Side-chain swaps in a nanobody against a Cryptomeria protein

The target is putative ripening-related protein 6 from Cryptomeria japonica, possibly one domain of it: MMMTMCTSASERRGRLTVNSFEKGGDGGGPSACDGHFHSNKEHWVALPPPTFHHNSNCFRKVKISARGKSTVATVIDECAKPCKDDIVDASESVWKALGVHPGSNDFGLMPITWHFIS

The starting nanobody, numbered sequentially along its chain: QVQLQESGGGLVQAGGSLTLSCAVSGLTFSTTDSGWFRQAPGKEREFVAAITSRGSFTYYTDSVKGRFTISRDNAKNTVFLQMNSLKPEDTAVYYCAAGRPRKGFSGRLEDEYDYWGQGTQVTVSS

Co-folded model of the target and the binder:
């Protein structure tokens, strides 16, 4: 029996921002991946062009880590320019899963590490 | 021509309150993110508060949380900063800023804003 070792994904450094993926929110139009709006109660991210890679990374999962916590989110949209290249633009539910609530010092901009897991 | 005009600054005693206003013209205000920054003498300009175009998110620097409230009235093309429990450390020129629509807005970074007001002086005496 042969043991197969998984290669680890590349760990990336970035900054987490907050986005609304819902209709009528501050996030603009529907998802670049599927043309729909999505609930902010689910774990979504929008990625800037270098990491969104012309929709090729749509629906992939990312693991996001900060402050000793981690969570998994789904790539659902592009964070188009002038979005900075190191941004991961996440729903409020991702922030809550990382232990950061509205009104917290870090809410809306914090350092993270992250990588694709699927 | 885009114009941001602050008003409401002045002299106030410690513990007092002021409301700053920023009238925005020359933009589609309902799609504009807005912020307040301040600059004390001899210091670099620093972030105070920000609000997204529809008000879904607000952001504050630590030293003003619980004392300052940012708000907007899109019908009046105006951003407000309600400043309560003022301290001498709040003495500064306060600048209104506005940015074109963008994703990944944090509110905290000066390069997220395309337009700036001339500033209004707030002086808090002991």
């Amino acid at each position: 029996m042969m043991m197969t070792m998984c290669t680890s994904a590349s760990e990336r450094r970035g900054r987490l921002t907050v986005n609304s993926f819902e209709k009528g929110g501050d996030g603009g139009g529907p998802s670049a991946c599927d043309g729909h709006f999505h609930s902010n109660k689910e774990h979504w991210v929008a990625l800037p062009p270098p990491t969104f890679h012309h929709n090729s990374n749509c629906f992939r999962k990312v693991k996001i880590s900060a402050r000793g916590k981690s969570t998994v989110a789904t790539v659902i949209d592009e964070c188009a320019k002038p979005c900075k290249d190191d941004i991961v633009d996440a729903s409020e539910s991702v922030w809550k899963a990382l232990g950061v609530h509205p009104g917290s010092n870090d809410f809306g901009l914090m350092p993270i590490t992250w990588h694709f897991i699927s | 021509q885009v114009q941001l005009q602050e008003s409401g600054g002045g002299l106030v005693q410690a513990g007092g309150s002021l409301t700053l206003s920023c009238a925005v013209s020359g933009l589609t205000f309902s799609t504009t993110d807005s912020g307040w920054f301040r600059q004390a003498p001899g210091k670099e300009r620093e972030f105070v508060a920000a609000i997204t175009s529809r008000g879904s998110f607000t952001y504050y620097t630590d030293s003003v949380k619980g004392r300052f409230t940012i708000s907007r009235d899109n019908a009046k093309n105006t951003v407000f900063l309600q400043m309560n429990s003022l301290k001498p450390e709040d003495t500064a020129v306060y600048y209104c800023a506005a940015g074109r629509p963008r994703k990944g807005f944090s509110g905290r970074l000066e390069d997220e804003y395309d337009y700036w007001g001339q500033g209004t002086q707030v002086t808090v005496s002991s």

All structures and binding effects here are computed predictions, not measurements.

The first design is S56W/K103L/L109F. The binder's Ser56, in CDR2, hydrogen-bonds to target Asp26. In CDR3, Lys103 forms a salt bridge with target Asp77, and Leu109 grazes target Arg15. The design is predicted to bind more tightly and becomes the running best. Trp56 lies against target Ser20, Gly25 and Asp26, Leu103 against Gly27 and Cys79, and Phe109 against the target's own Leu109. Added nonpolar contact may outweigh the lost salt bridge.

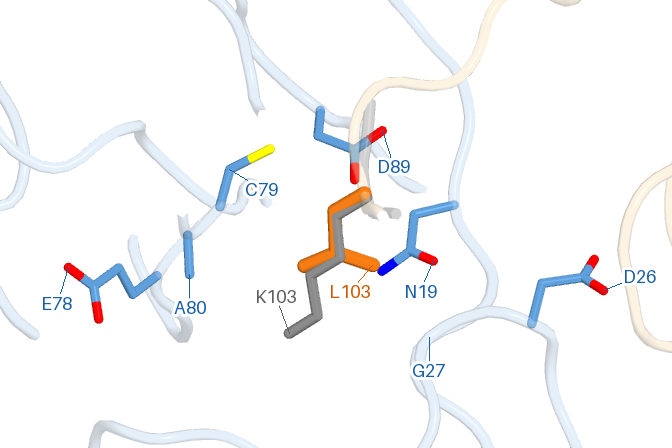
K103L near target Gly27 and Cys79, with the old side chain gray, the new one orange and target residues blue. In every panel, a dashed line is a polar contact in that particular model; some don't hold up in repeat predictions, and the text doesn't count them.

Next comes S53A/F57Y/L103K. In CDR2, Ser53 hydrogen-bonds to target Asp26 and Phe57 rests on target Val18, Asn19 and Phe107, while Leu103 touches Gly27 and Cys79. Predicted binding is essentially unchanged, so the running best stays. Tyr57 gains a hydrogen bond to target Glu92 and Lys103 recovers Asp77, but Ala53 loses its side-chain bond, perhaps cancelling the gains.

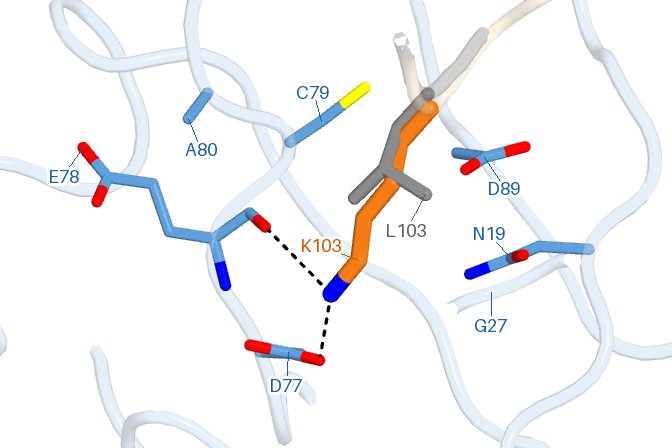
L103K beside target Gly27, Asp77 and Cys79.

R54T/F57Y/L103K repeats two of those swaps and replaces Arg54, which contacts target Asp26. This design scores above the running best, and all three swaps carry forward. Thr54 fits against target Gly25 and hydrogen-bonds to Asp26, while Tyr57 and Lys103 again reach Glu92 and Asp77. Comparison with the previous design suggests that adding Thr54, keeping Ser53, or both make the difference.

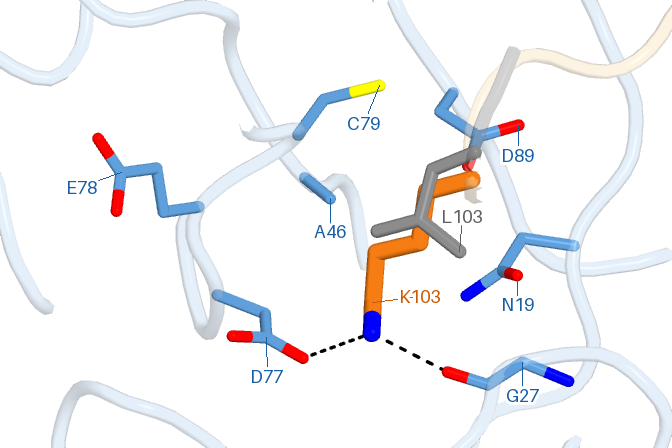
L103K with target Gly27, Ala46, Asp77 and Cys79.

S53P/Y57F/R102E alters Ser53, bonded to target Asp26; Tyr57, bonded to target Glu92; and CDR3's Arg102, which leans on target Pro82. It is predicted to bind far more weakly. Pro53 and Phe57 lose those hydrogen bonds, and Glu102 finds no stable partner. Proline lacks a backbone NH and phenylalanine a hydroxyl, so both losses make chemical sense.

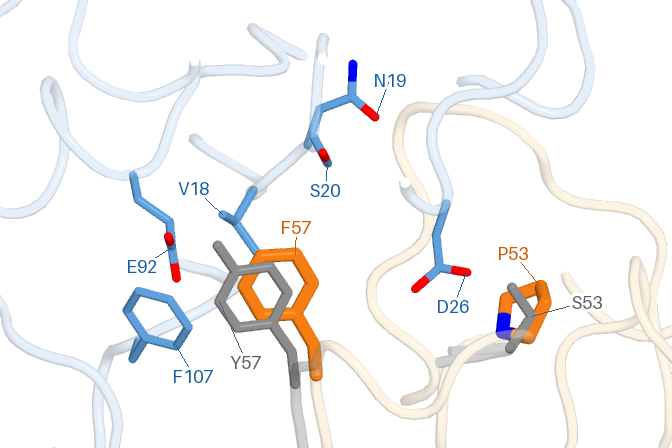
Y57F and S53P near target Val18, Asp26, Glu92 and Phe107.

In T54S/W56R/R108Y, the outgoing Thr54 and Trp56 both touch target Gly25, and CDR3's Arg108 hydrogen-bonds to the backbone of target Phe107. The result scores below the running best. Ser54 still bonds to Asp26 but leaves Gly25, Arg56 only brushes Asp26 and Glu92, and Tyr108 loses the backbone bond. Any of these could contribute.

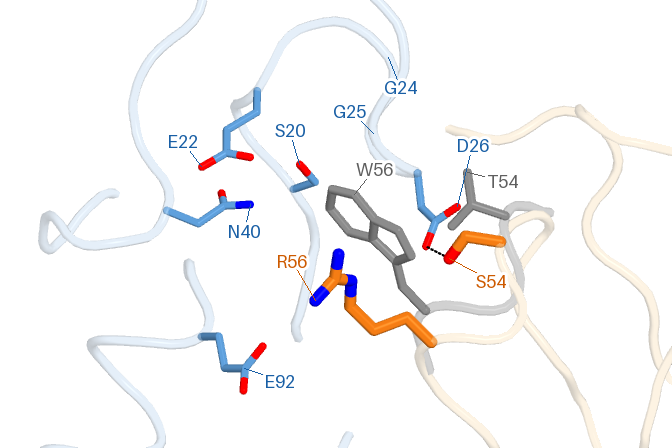
T54S and W56R near target Gly25, Asp26 and Glu92.

F105W enlarges a CDR3 residue that only skims target Thr17 and Val18. Binding is predicted to be tighter, and Trp105 joins the running best. Its backbone hydrogen-bonds to target Asn19, and Tyr57 now reaches target Pro102. Since the new bond does not use the indole ring, tryptophan may help by settling the loop.

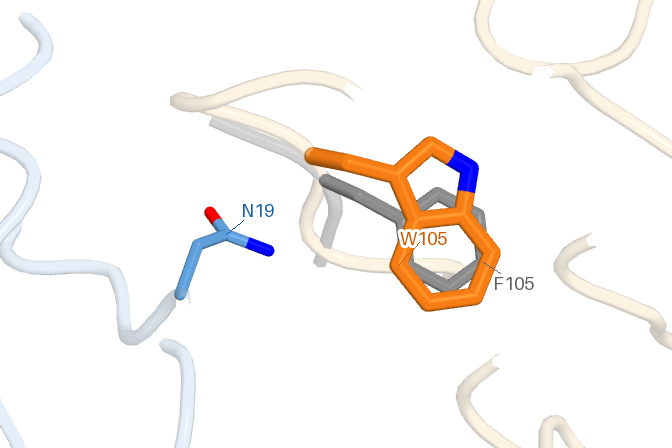
F105W beside target Asn19.

Y57F/W105F/F109L restores three starting residues, replacing Tyr57 at target Glu92, Trp105 at Asn19 and Phe109 at the target's Leu109. It scores far below the running best. Binder Leu109 keeps its contact, but the bonds to Glu92 and Asn19 vanish, as does Arg102's backbone bond to target Asp26. These polar links probably help seat both loops.

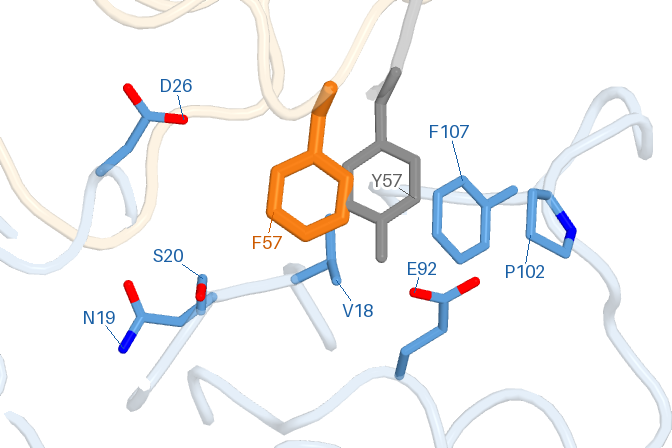
Y57F among target Val18, Glu92, Pro102 and Phe107.

Y59K replaces a CDR2 tyrosine lying on target Phe107 and Gly108. This one swap is predicted to make binding much weaker. Lys59 retains only Gly108, and the binder's Thr54, Pro101 and Arg102 lose contacts with target Gly25 and Asp26. A flexible, charged chain seems a poor substitute for a ring against Phe107.

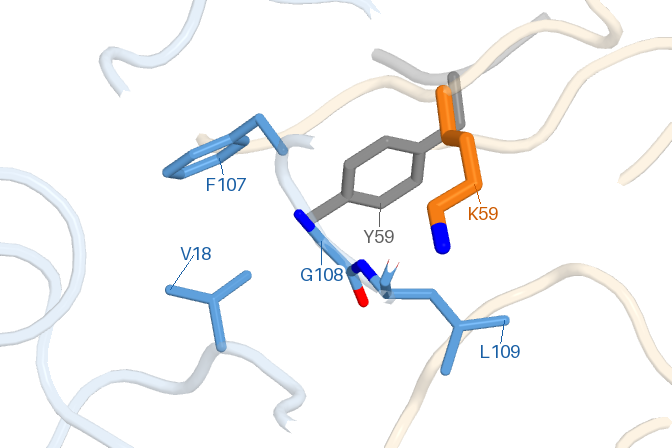
Y59K near target Phe107 and Gly108.

S34M/T54R/W56R changes CDR1's Ser34, which has no lasting target contact; Thr54, on target Gly25; and Trp56, now only grazing target Ser20 and Asn40. It scores about level with the running best, which stands. Met34 stays out of contact, Arg54 bonds to the backbone of target Gly24, and Arg56 forms a salt bridge with Glu92. Losing Thr54's packing may offset these gains.

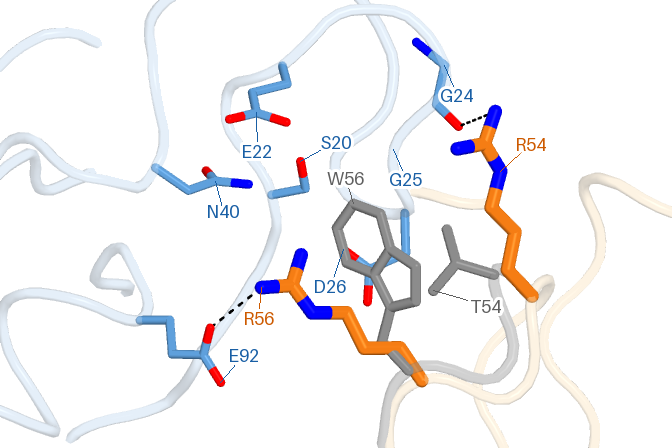
T54R and W56R near target Gly24, Gly25 and Glu92.

T54S/Y57E/F109L replaces Thr54 on target Gly25, Tyr57 on Val18, Glu92, Pro102 and Phe107, and Phe109 on the target's Leu109. Far weaker binding is predicted. No reliable binding arrangement emerges, so new contacts cannot be read. A glutamate at 57 would plausibly repel Glu92 and leave the nonpolar patch uncovered.

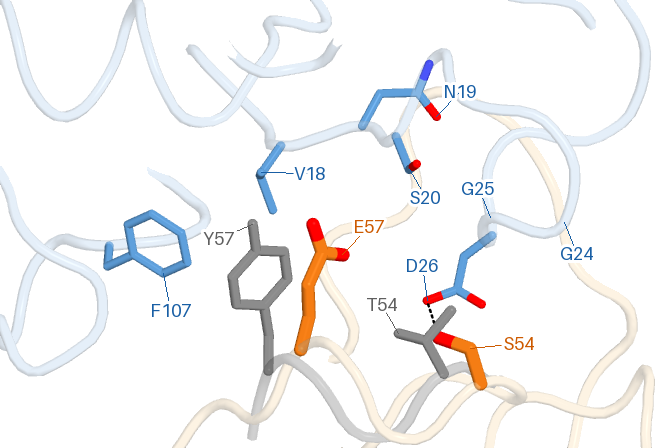
Y57E and T54S near target Val18, Gly25, Asp26 and Phe107.

T54V/Y57F/S106Y changes the same two CDR2 positions, plus CDR3's Ser106, which lightly touches target Thr17, Gly108 and Leu109. It scores far below the running best, and its placement is also uncertain. Both CDR2 swaps remove hydroxyls and Tyr106 adds bulk, but the cause remains unresolved.

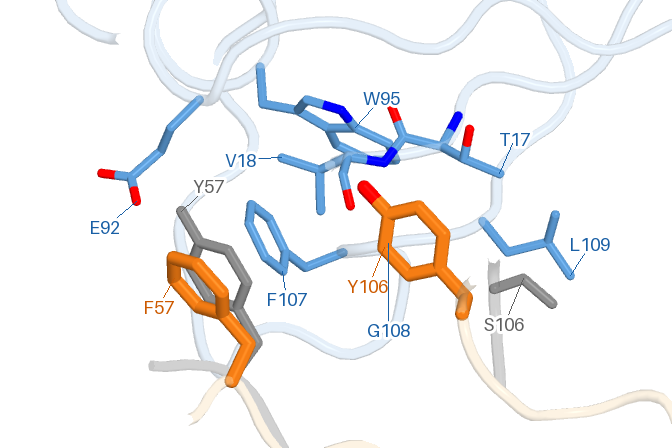
Y57F and S106Y, laid onto the earlier design's pose, near target Thr17, Glu92 and Phe107.

W56R/P101A replaces the loosely engaged Trp56 and CDR3's Pro101, which rests on target Asp26. The pair is predicted to bind more tightly and enters the running best. Arg56 forms a salt bridge with target Glu92, while Ala101 keeps the Asp26 contact. The charge pairing may help, but earlier Arg56 designs did not improve, so Ala101 or the retained neighbors could matter as much.

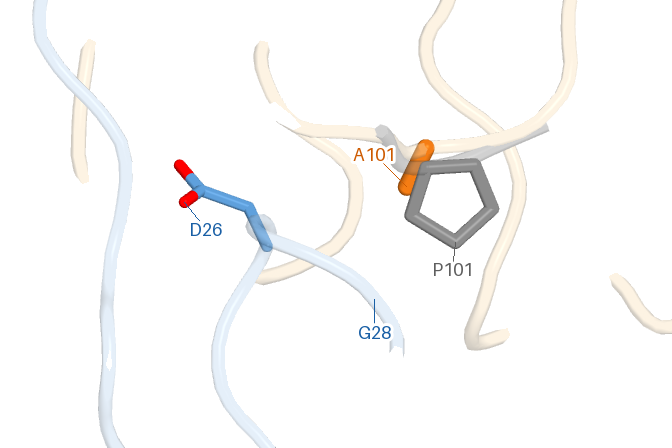
P101A beside target Asp26 and Gly28.

D111E lengthens the CDR3 acid that pairs with target Lys84. Predicted binding hardly moves, and Asp111 stays. Glu111 makes the same salt bridge, suggesting that either length serves.

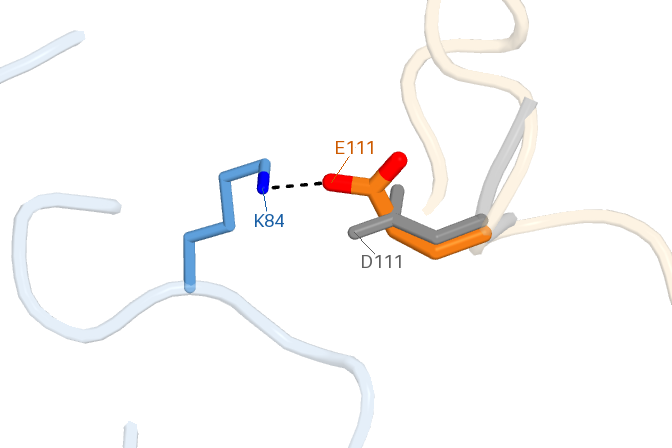
D111E beside target Lys84.

A101K/G104H/W105K acts within CDR3, where Ala101 touches target Asp26, Gly104's backbone bonds to Asn19 and Asp89, and Trp105 sits lightly by Thr17, Val18 and Asn19. The design falls far below the running best in score. His104 makes new contacts, including target Phe21, Asp77 and Asp89, and both lysines form hydrogen bonds. However, the binder shifts: Tyr57 leaves target Pro102, Tyr59 leaves Phe107, and binder Asp33 nears the like-charged Asp26. The local gains apparently cost the overall fit.

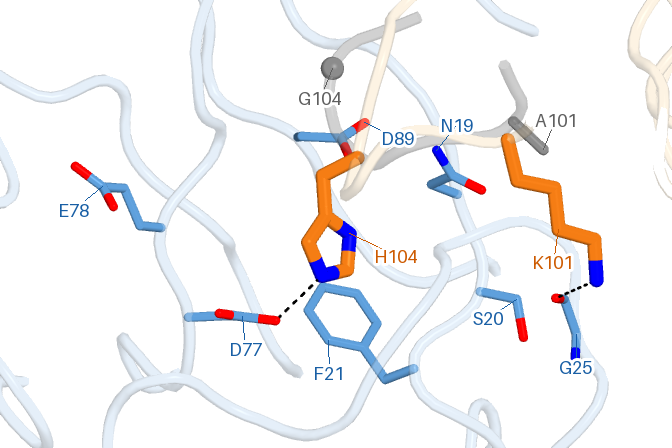
G104H and A101K near target Phe21, Gly25, Asp77 and Asp89.

Y57D/Y59N/G104R replaces both tyrosines covering target Phe107, and the glycine beside target Asn19 and Asp89. It is predicted to bind much more weakly, with no dependable placement. Lost aromatic packing and crowding at 104 are both plausible causes.

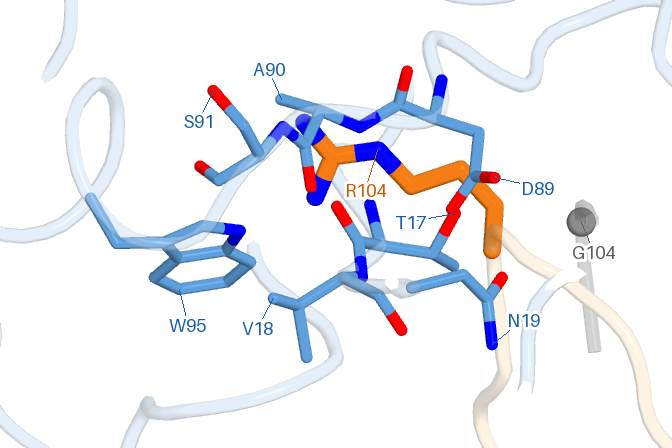
G104R, laid onto the earlier design's pose, near target Asn19 and Asp89.

Y57L/F109Q removes Tyr57's ring from target Val18, Glu92, Pro102 and Phe107, and Phe109's from target Lys84 and Leu109. It scores below the running best. Leu57 retains only Phe107, and Gln109 merely grazes target Arg15. Neither seems able to cover the surface that the rings did.

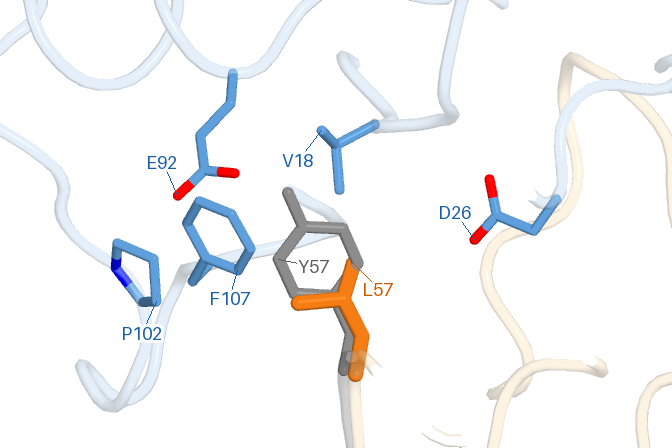
Y57L near target Val18, Glu92, Pro102 and Phe107.

K103N/D111W replaces Lys103, which runs past target Phe21, Gly27, Ala46 and Cys79 and pairs with Asp77, and Asp111, which pairs with target Lys84. Predicted binding is far weaker. Asn103 touches only Cys79, Trp111 rests on Lys84, and both salt bridges are gone. Since leucine at 103 was tolerated earlier, lost packing may matter alongside lost charge.

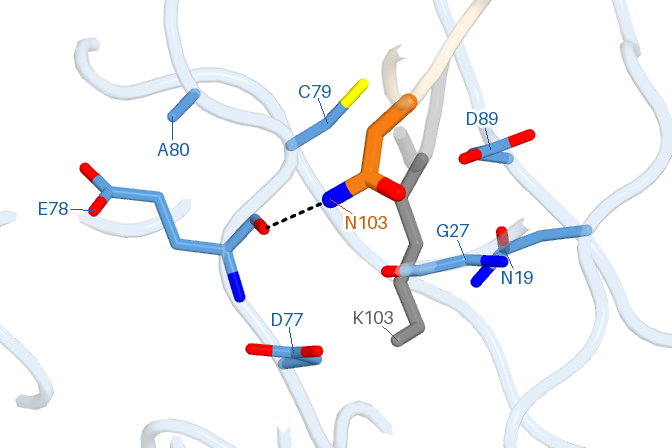
K103N near target Gly27, Asp77 and Cys79.

The overall best is the design that added W56R/P101A. It differs from the start by R54T/S56R/F57Y/P101A/F105W/L109F and is predicted to bind far more tightly, with a confidently modelled interface.

Its sequence: QVQLQESGGGLVQAGGSLTLSCAVSGLTFSTTDSGWFRQAPGKEREFVAAITSTGRYTYYTDSVKGRFTISRDNAKNTVFLQMNSLKPEDTAVYYCAAGRARKGWSGRFEDEYDYWGQGTQVTVSS

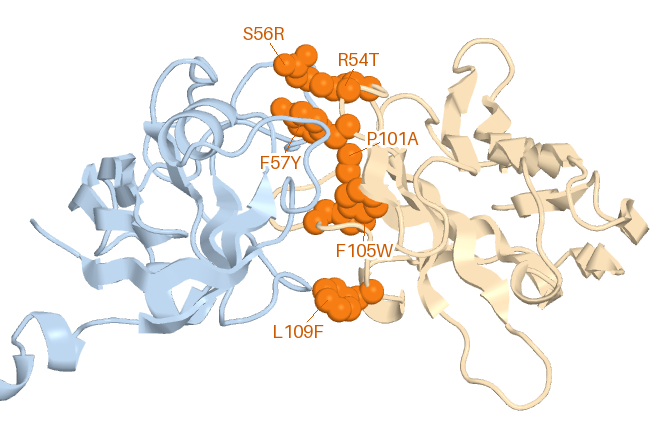
The final complex, target pale blue and binder pale orange, with side chains that differ from the start as orange spheres.

Against this target, the predictions favor aromatic packing supported by specific polar links, though most swaps were only tested in groups. In CDR2, they favor Tyr57, whose ring covers target Val18, Pro102 and Phe107 while its hydroxyl reaches Glu92, and Tyr59 against Phe107 and Gly108. Compact Thr54 suits target Gly25, and Arg56 can pair with Glu92.

In CDR3, they favor a long, positive Lys103 reaching target Asp77, a glycine at 104 beside Asn19 and Asp89, and tryptophan at 105. Ala101 and the Arg102 backbone meet target Asp26, Arg108 bonds to the Phe107 backbone, Phe109 covers target Lys84 and Leu109, and either acid at 111 pairs with Lys84.

The predictions argue against lysine at 59 and, less directly, against losing the ring or hydroxyl at 57, shortening 103 to asparagine, placing proline at 53, or adding bulk at 104.